Target, a DUF2285 domain-containing protein from an unclassified Mesorhizobium: MKPGLLEEVPWSDDSMTVYDKENYTIYLQILDACADNATIEEMAELILGIDPALEPVRARNAVRSHIDRANWMVTTGSKHLFAG

Starting nanobody, numbered sequentially along its chain: QVQLVESGGGLAKPGGSLRLSCVATGTISSDSRMGWYRQAPGKDRELVAEIIGRFFTDYADSVKGRFTISRDDAKNAVYLQMSDLKSEDTAVYYCNIILIEVRRFRLTEYDYWGQGTRVTVSS

All structures and binding effects described here come from computation, not from measurement.

## Design 1

Rank R33F+F105Q against the starting nanobody: which is predicted to bind the target more strongly?

Result: The starting nanobody is predicted to be stronger and remains the best design so far. Its R33, in CDR1, hydrogen-bonds to the backbone of target K21 and rests against Y24. Its F105, in CDR3, sits in a largely nonpolar patch formed by target A33, A38, E42, M43, L46 and I47. Phenylalanine cannot make arginine's hydrogen bond, and glutamine offers less nonpolar surface than a ring. Either loss could matter, but the variant cannot be placed reliably on the target.

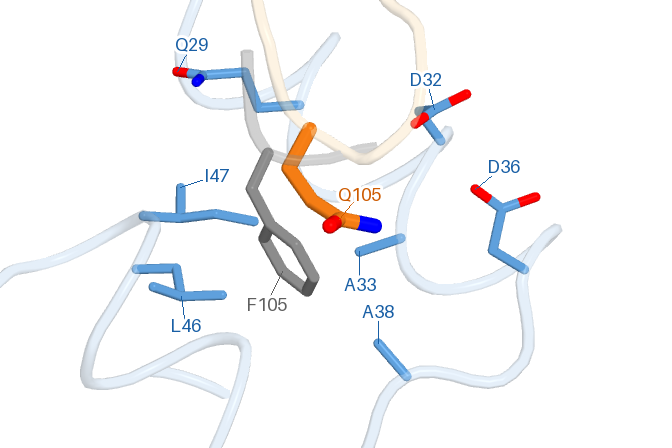
F105Q near target Q29, A33, L46 and I47, with the old side chain gray, the new one orange and target residues blue. Only one of the repeated predictions is pictured each time, with dashes for its possible hydrogen bonds; the discussion ignores those that don't recur across predictions.

## Design 2

What is I52V expected to do to binding?

Result: Nothing notable; predicted binding holds steady, and the starting nanobody is retained. In CDR2, I52 touches target M16, K21 and Y24, whereas the shorter valine reaches only Y24. Target L28 also trades a contact with binder V102 for one with binder F55. The extra reach of isoleucine seems dispensable.

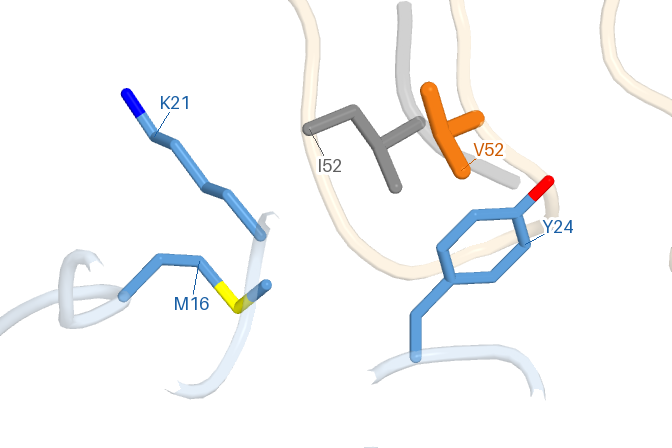
I52V beside target M16, K21 and Y24.

## Design 3

Does F105Y make the nanobody a less effective binder in the model?

Result: No; it is predicted to be about equally effective, and the mutation is not adopted. Tyrosine keeps only target L46 and I47 from phenylalanine's patch, but adds a backbone hydrogen bond to target Q29. Elsewhere, binder T57 meets target F82. The new contacts may offset the lost ones, letting a slightly more polar ring serve here.

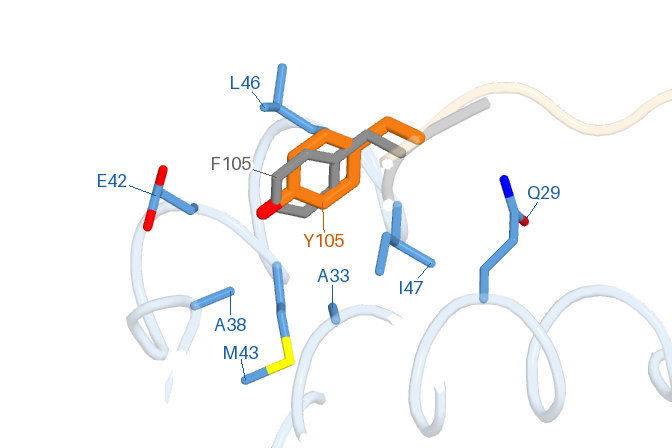
F105Y among target Q29, A33, M43, L46 and I47.

## Design 4

Which is predicted to bind more strongly, F56Y+V102F or the best design so far?

Result: The best design so far is stronger in the prediction, so neither mutation is kept. CDR2 position 56 retains target M16 and exchanges W72 for K21 and L81. In CDR3, F102 touches target L28, Q29 and D32 just as valine does, but nearby binder R104 loses its backbone hydrogen bond to D32. The larger residue at 102 may disturb the loop, although this pair cannot separate the two effects.

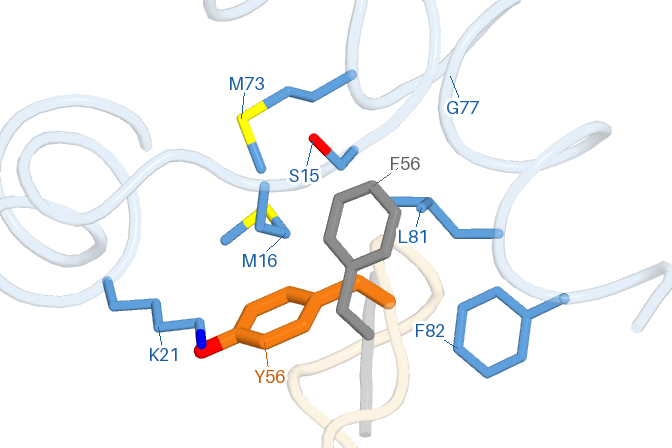
F56Y near target M16, K21 and L81.

## Design 5

What does D58S+F105N do to predicted binding?

Result: It weakens predicted binding greatly, and the pair is dropped. Serine removes the charge that lets CDR2 residue D58 form a salt bridge with target K21. Asparagine puts a small polar group where F105 covers the patch around target L46 and I47. Both are plausible costs, but with no dependable model of the variant complex, its contacts are unknown.

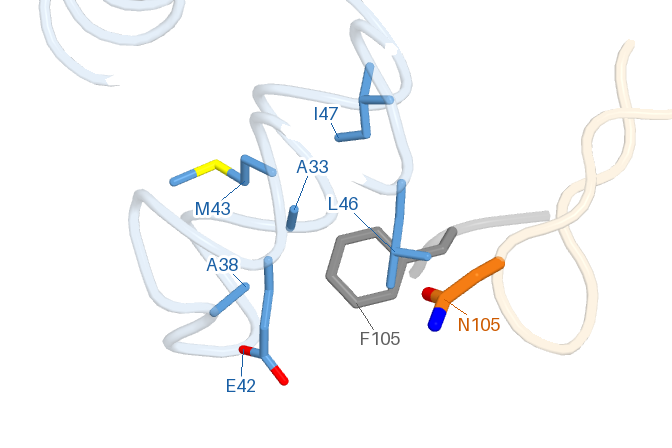
F105N laid onto the earlier design's pose, with target A33, A38, E42, M43, L46 and I47.

## Design 6

Is F56L+L107W expected to make binding less effective?

Result: Yes, computed binding is weaker, and the starting nanobody stays. Its F56 lies against target M16 and W72, and its CDR3 residue L107 against target T25 and Q29. The variant's position on the target is uncertain, so a missing ring at 56 and excess bulk at 107 are only possible explanations.

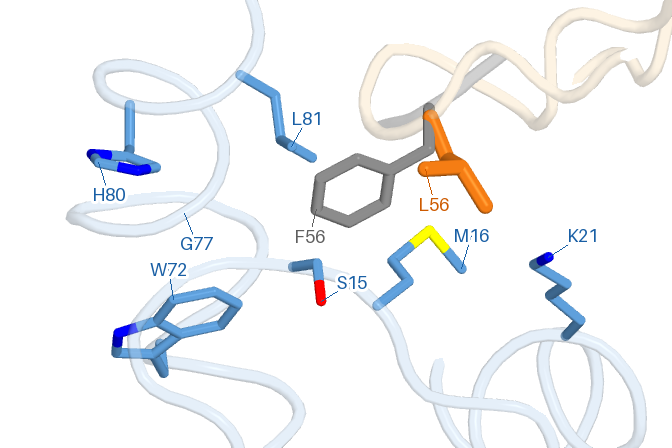
F56L near target M16, K21, W72 and L81.

## Design 7

Rank F56M+F105L against the best design so far: which has the stronger predicted binding?

Result: The prediction favors the best design so far, which is retained. M56 keeps target M16 and touches L81 in place of W72. L105 holds target A33, L46 and I47 but gives up A38, E42 and M43, while binder R104 loses its salt bridge to target D36. New backbone hydrogen bonds, from L105 to target Q29 and from binder G53 to target Y24, apparently do not compensate. Nonpolar character alone may be insufficient at one or both mutated positions.

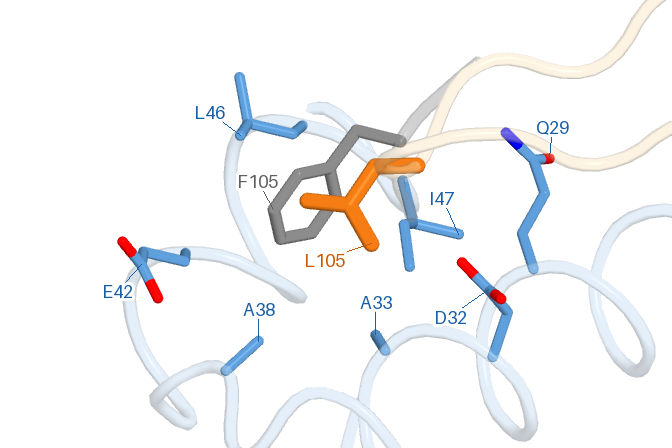
F105L among target Q29, A33, L46 and I47.

## Design 8

What effect does I52V+F56W have on modelled binding?

Result: It strengthens modelled binding, and the variant becomes the best design so far. V52 again touches only target Y24. W56 leaves target W72 and spreads across M16, K21 and Y24, the same residues that isoleucine contacts from position 52. Because I52V alone makes little difference, the gain probably comes from tryptophan, perhaps helped by its smaller neighbour. A broad aromatic face suits methionine, tyrosine and the hydrocarbon stem of lysine.

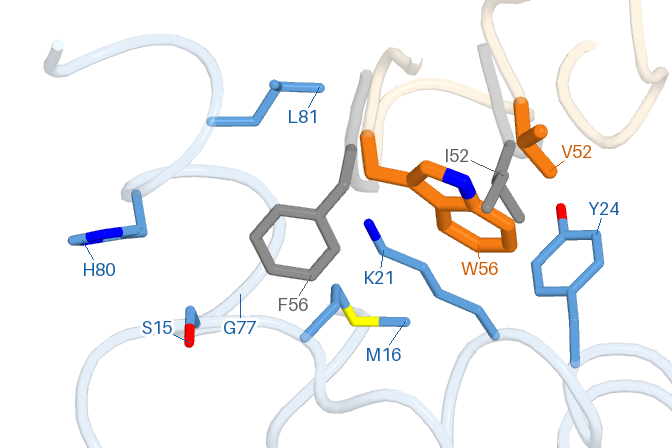
I52V+F56W with target M16, K21, Y24 and L81.

## Design 9

Does W56R+V102Y leave the nanobody less effective at binding, by prediction?

Result: Yes, it is predicted to be far less effective, so design 8 stands. Arginine replaces the aromatic face at 56 with a positive charge near target K21, which is also positive. Tyrosine adds bulk where V102 fits against target L28, Q29 and D32. Repulsion or crowding could be responsible, but the variant has no trustworthy bound structure in which to check.

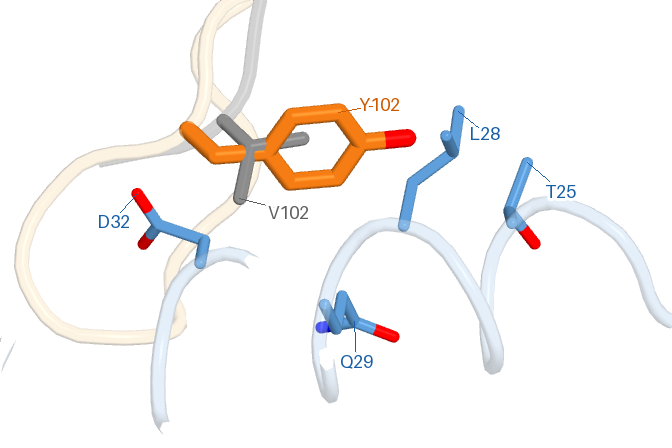
V102Y beside target T25, L28, Q29 and D32.

## Design 10

Between L99N+L107A and the best design so far, which is expected to bind more strongly?

Result: The variant is predicted to be stronger, and both CDR3 mutations are carried forward. Position 99 has no consistent target contact before or after. A107 keeps target Q29 but releases T25, which gains a hydrogen bond from binder E109. Meanwhile, binder R104 loses its salt bridges to target D36 and E42, and binder F105 loses target M43. A smaller residue at 107 may let E109 approach, though the contact changes are mixed and L99N could contribute indirectly.

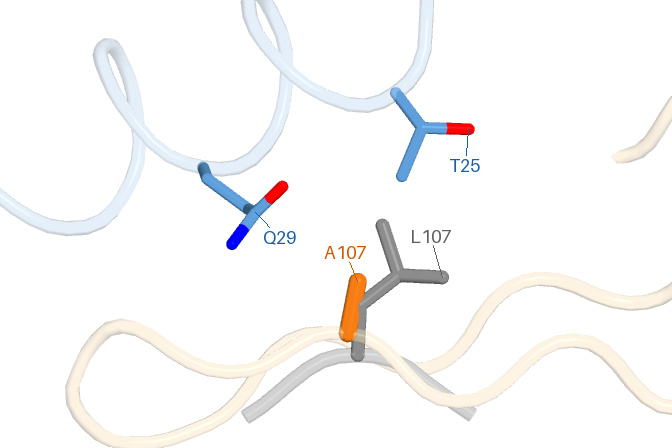
L107A beside target T25 and Q29.

## Design 11

What is R33V+V52Q predicted to do to binding?

Result: It sharply weakens predicted binding, so design 10 stays. Both positions still touch target Y24, but the hydrogen bond from binder E109 to target T25 becomes a simple contact. Valine lacks arginine's length and hydrogen-bonding groups, and glutamine brings a polar amide to a spot held by a nonpolar residue. Either may fit poorly, although the modest contact changes do not account for so large a loss.

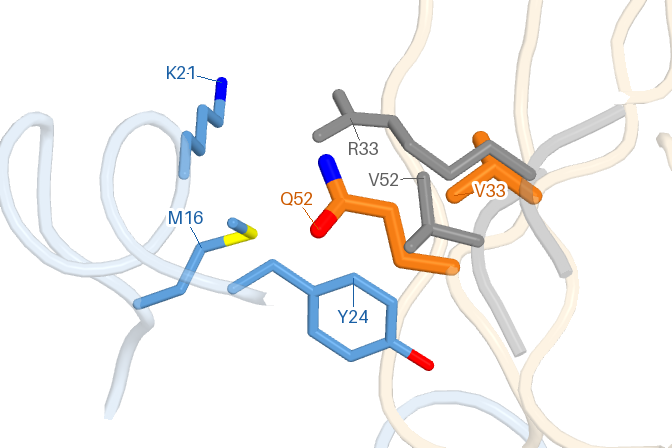
R33V+V52Q near target M16, K21 and Y24.

## Design 12

Does Y110D render the binder less effective in the prediction?

Result: No, it is predicted to bind more effectively, and Y110D joins the best design so far. Neither tyrosine nor aspartate at this CDR3 position makes a lasting contact with the target, so contacts do not explain the gain. An effect on loop shape or overall charge is conceivable.

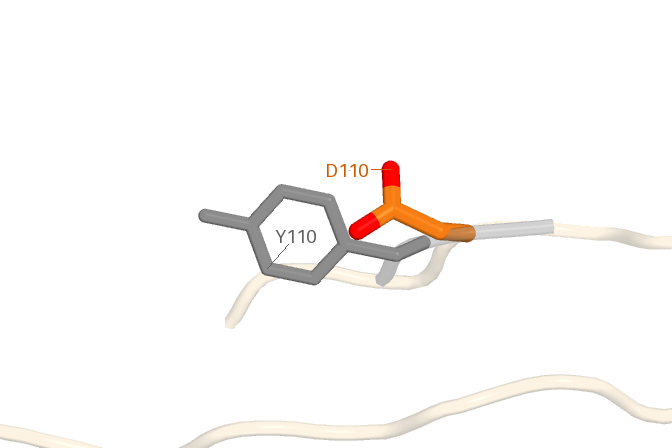
Y110D, with no target residue close enough to be drawn.

## Design 13

Rank F55D against the best design so far: which binds more strongly in the model?

Result: Design 12 has the stronger modelled binding and is retained. Its F55, in CDR2, nestles against target Y24, M73 and V74. Aspartate leaves that cluster and only grazes target S78 and L81. Binder W56 also loses target Y24, while binder E50 gains a salt bridge to target K21. The likely cost is the lost nonpolar packing, which a short, charged side chain is ill suited to supply.

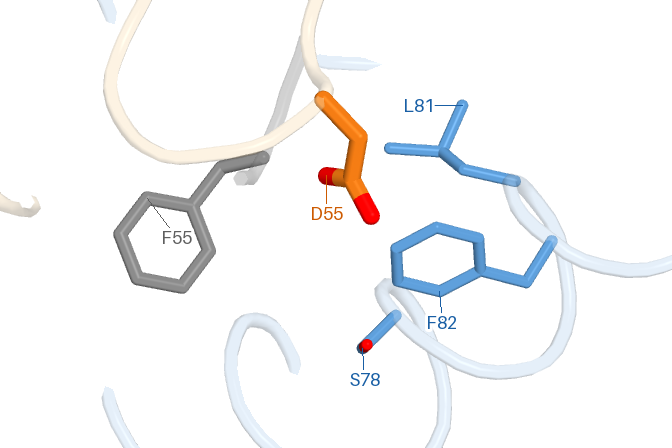
F55D with the old binder laid onto the new pose, near target S78, L81 and F82.

## Design 14

How does Y59T+V102T affect computed binding?

Result: It weakens computed binding, and neither mutation is kept. CDR2 position 59 has no persistent target contact in either form. T102 retains target L28 and Q29 but loses D32. Threonine is about the size of valine, with a hydroxyl replacing a methyl, so it may suit this helix surface less well. An indirect effect of Y59T remains possible.

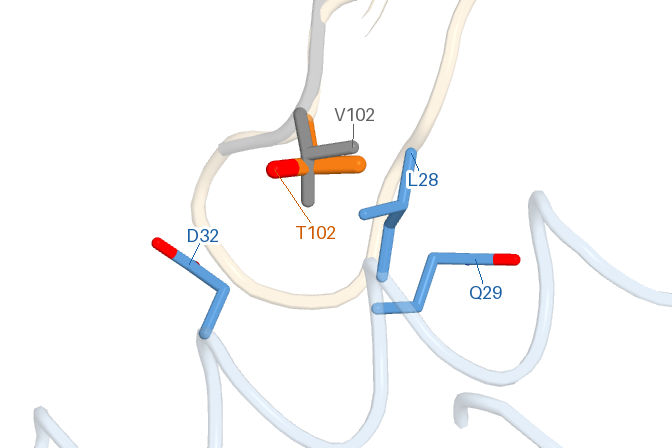
V102T beside target L28, Q29 and D32.

## Design 15

Is T57P predicted to make the binder less effective?

Result: Yes, predicted binding is much weaker, and T57 stays. Either residue at this CDR2 position merely brushes target L81. The change appears next door, where binder W56 shifts from target K21 and Y24 toward W72 and G77. Proline restricts the backbone and removes its amide hydrogen, so it probably reshapes the loop that presents the aromatic side chains.

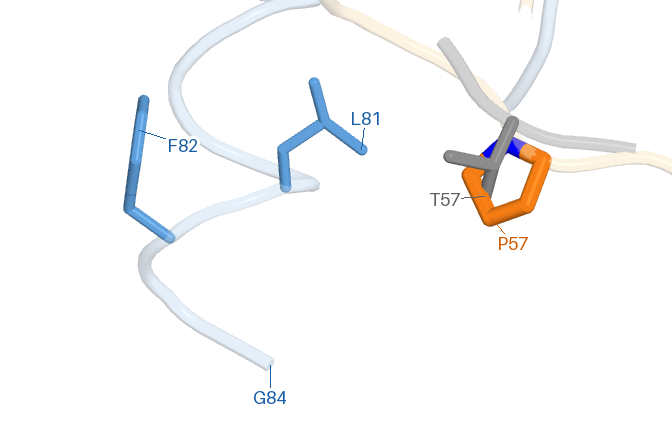
T57P near target L81, F82 and G84.

## Design 16

Which is computed to bind more strongly, A107Y+E109F or the best design so far?

Result: Design 12 is computed to be far stronger and keeps its place. Y107 touches target T25 as well as Q29, while F109 loses glutamate's hydrogen bond to T25 and finds no stable replacement. The decline comes even though binder R104 regains its backbone hydrogen bond to target D32 and binder F105 regains target M43. T25 may favor a polar partner with a small residue beside it, but neither mutation is tested alone.

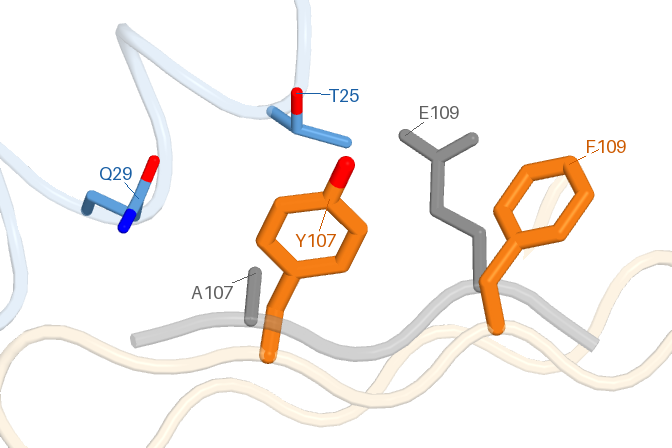
A107Y+E109F beside target T25 and Q29.

## Design 17

What does W56E do to binding in the model?

Result: It greatly weakens modelled binding, so W56 stays. In the best design so far, tryptophan covers target M16, K21, Y24 and L81. Glutamate still touches M16, hydrogen-bonds to its backbone and forms a salt bridge with K21, but loses Y24 and L81. These polar bonds probably cannot repay the lost aromatic surface and the cost of drawing a charge out of water.

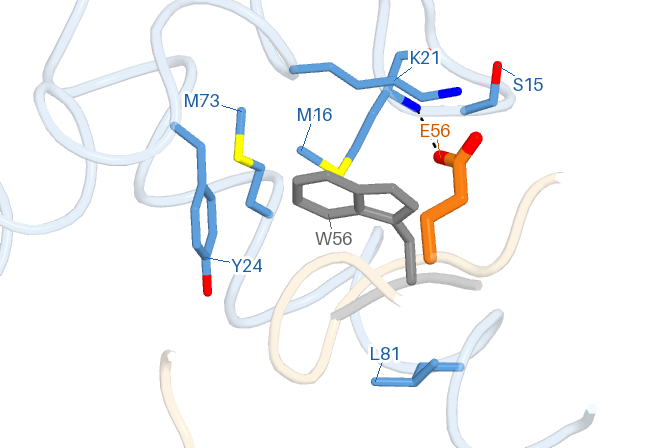
W56E among target M16, K21, Y24 and L81.

## Design 18

Does W56Y make predicted binding less effective?

Result: No; the two are predicted to be about equally effective, and W56 is retained. Tyrosine keeps target M16 and K21 while losing Y24 and L81, suggesting that a ring against M16 and K21 supplies most of what this site needs. That also casts suspicion on V102F in design 4, although the surrounding sequence differs.

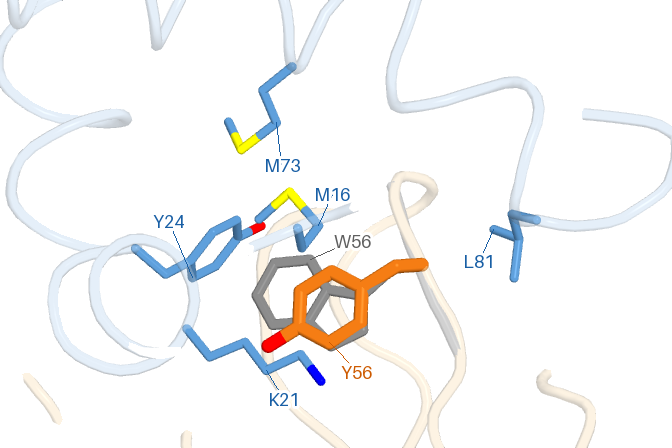
W56Y among target M16, K21, Y24 and L81.

## What the target favors

The best design overall is design 12, which carries I52V+F56W+L99N+L107A+Y110D and is predicted to bind far more strongly than the starting nanobody, with a confidently modelled interface.

Its sequence: QVQLVESGGGLAKPGGSLRLSCVATGTISSDSRMGWYRQAPGKDRELVAEIVGRFWTDYADSVKGRFTISRDDAKNAVYLQMSDLKSEDTAVYYCNIINIEVRRFRATEDDYWGQGTRVTVSS

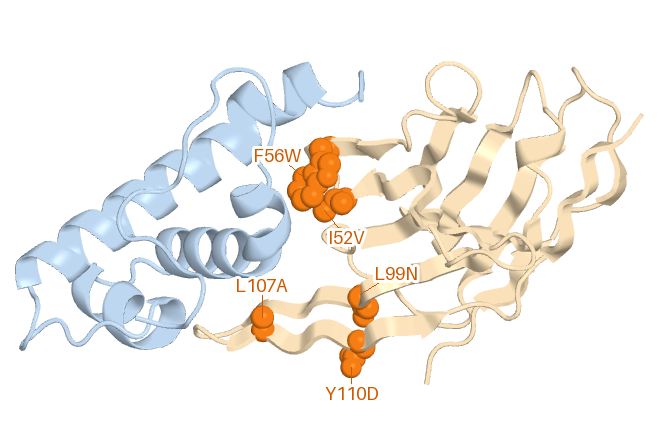
The whole final complex, with the target pale blue, the binder pale orange and side chains that differ from the start as orange spheres.

The predictions favor aromatic residues at two parts of the interface. In CDR2, binder F55 covers target Y24, M73 and V74, while tryptophan or tyrosine at 56 lies against target M16 and K21, with valine sufficient at 52. In CDR3, phenylalanine or tyrosine at 105 meets the patch around target L46 and I47. Between them, the nonpolar binder residues I100 and V102 flank target L28.

The favored design also pairs binder R33 with the backbone of target K21, binder D58 with that lysine's charge, and binder E109 with target T25, next to a small residue at 107. These preferences, like those for V102 and N99, rest on paired mutations and are less certain. Binder R104 bridges to target D36 in the final model, though design 10 improves without that bond. Aspartate at 110 is favored despite having no regular target contact.

The predictions argue against acidic residues at 55 or 56 and proline at 57. More tentatively, they disfavor arginine at 56, amides at 105 and bulky rings at 102 or 107. Across these designs, they favor preserving aromatic packing over trading it for new hydrogen bonds or salt bridges.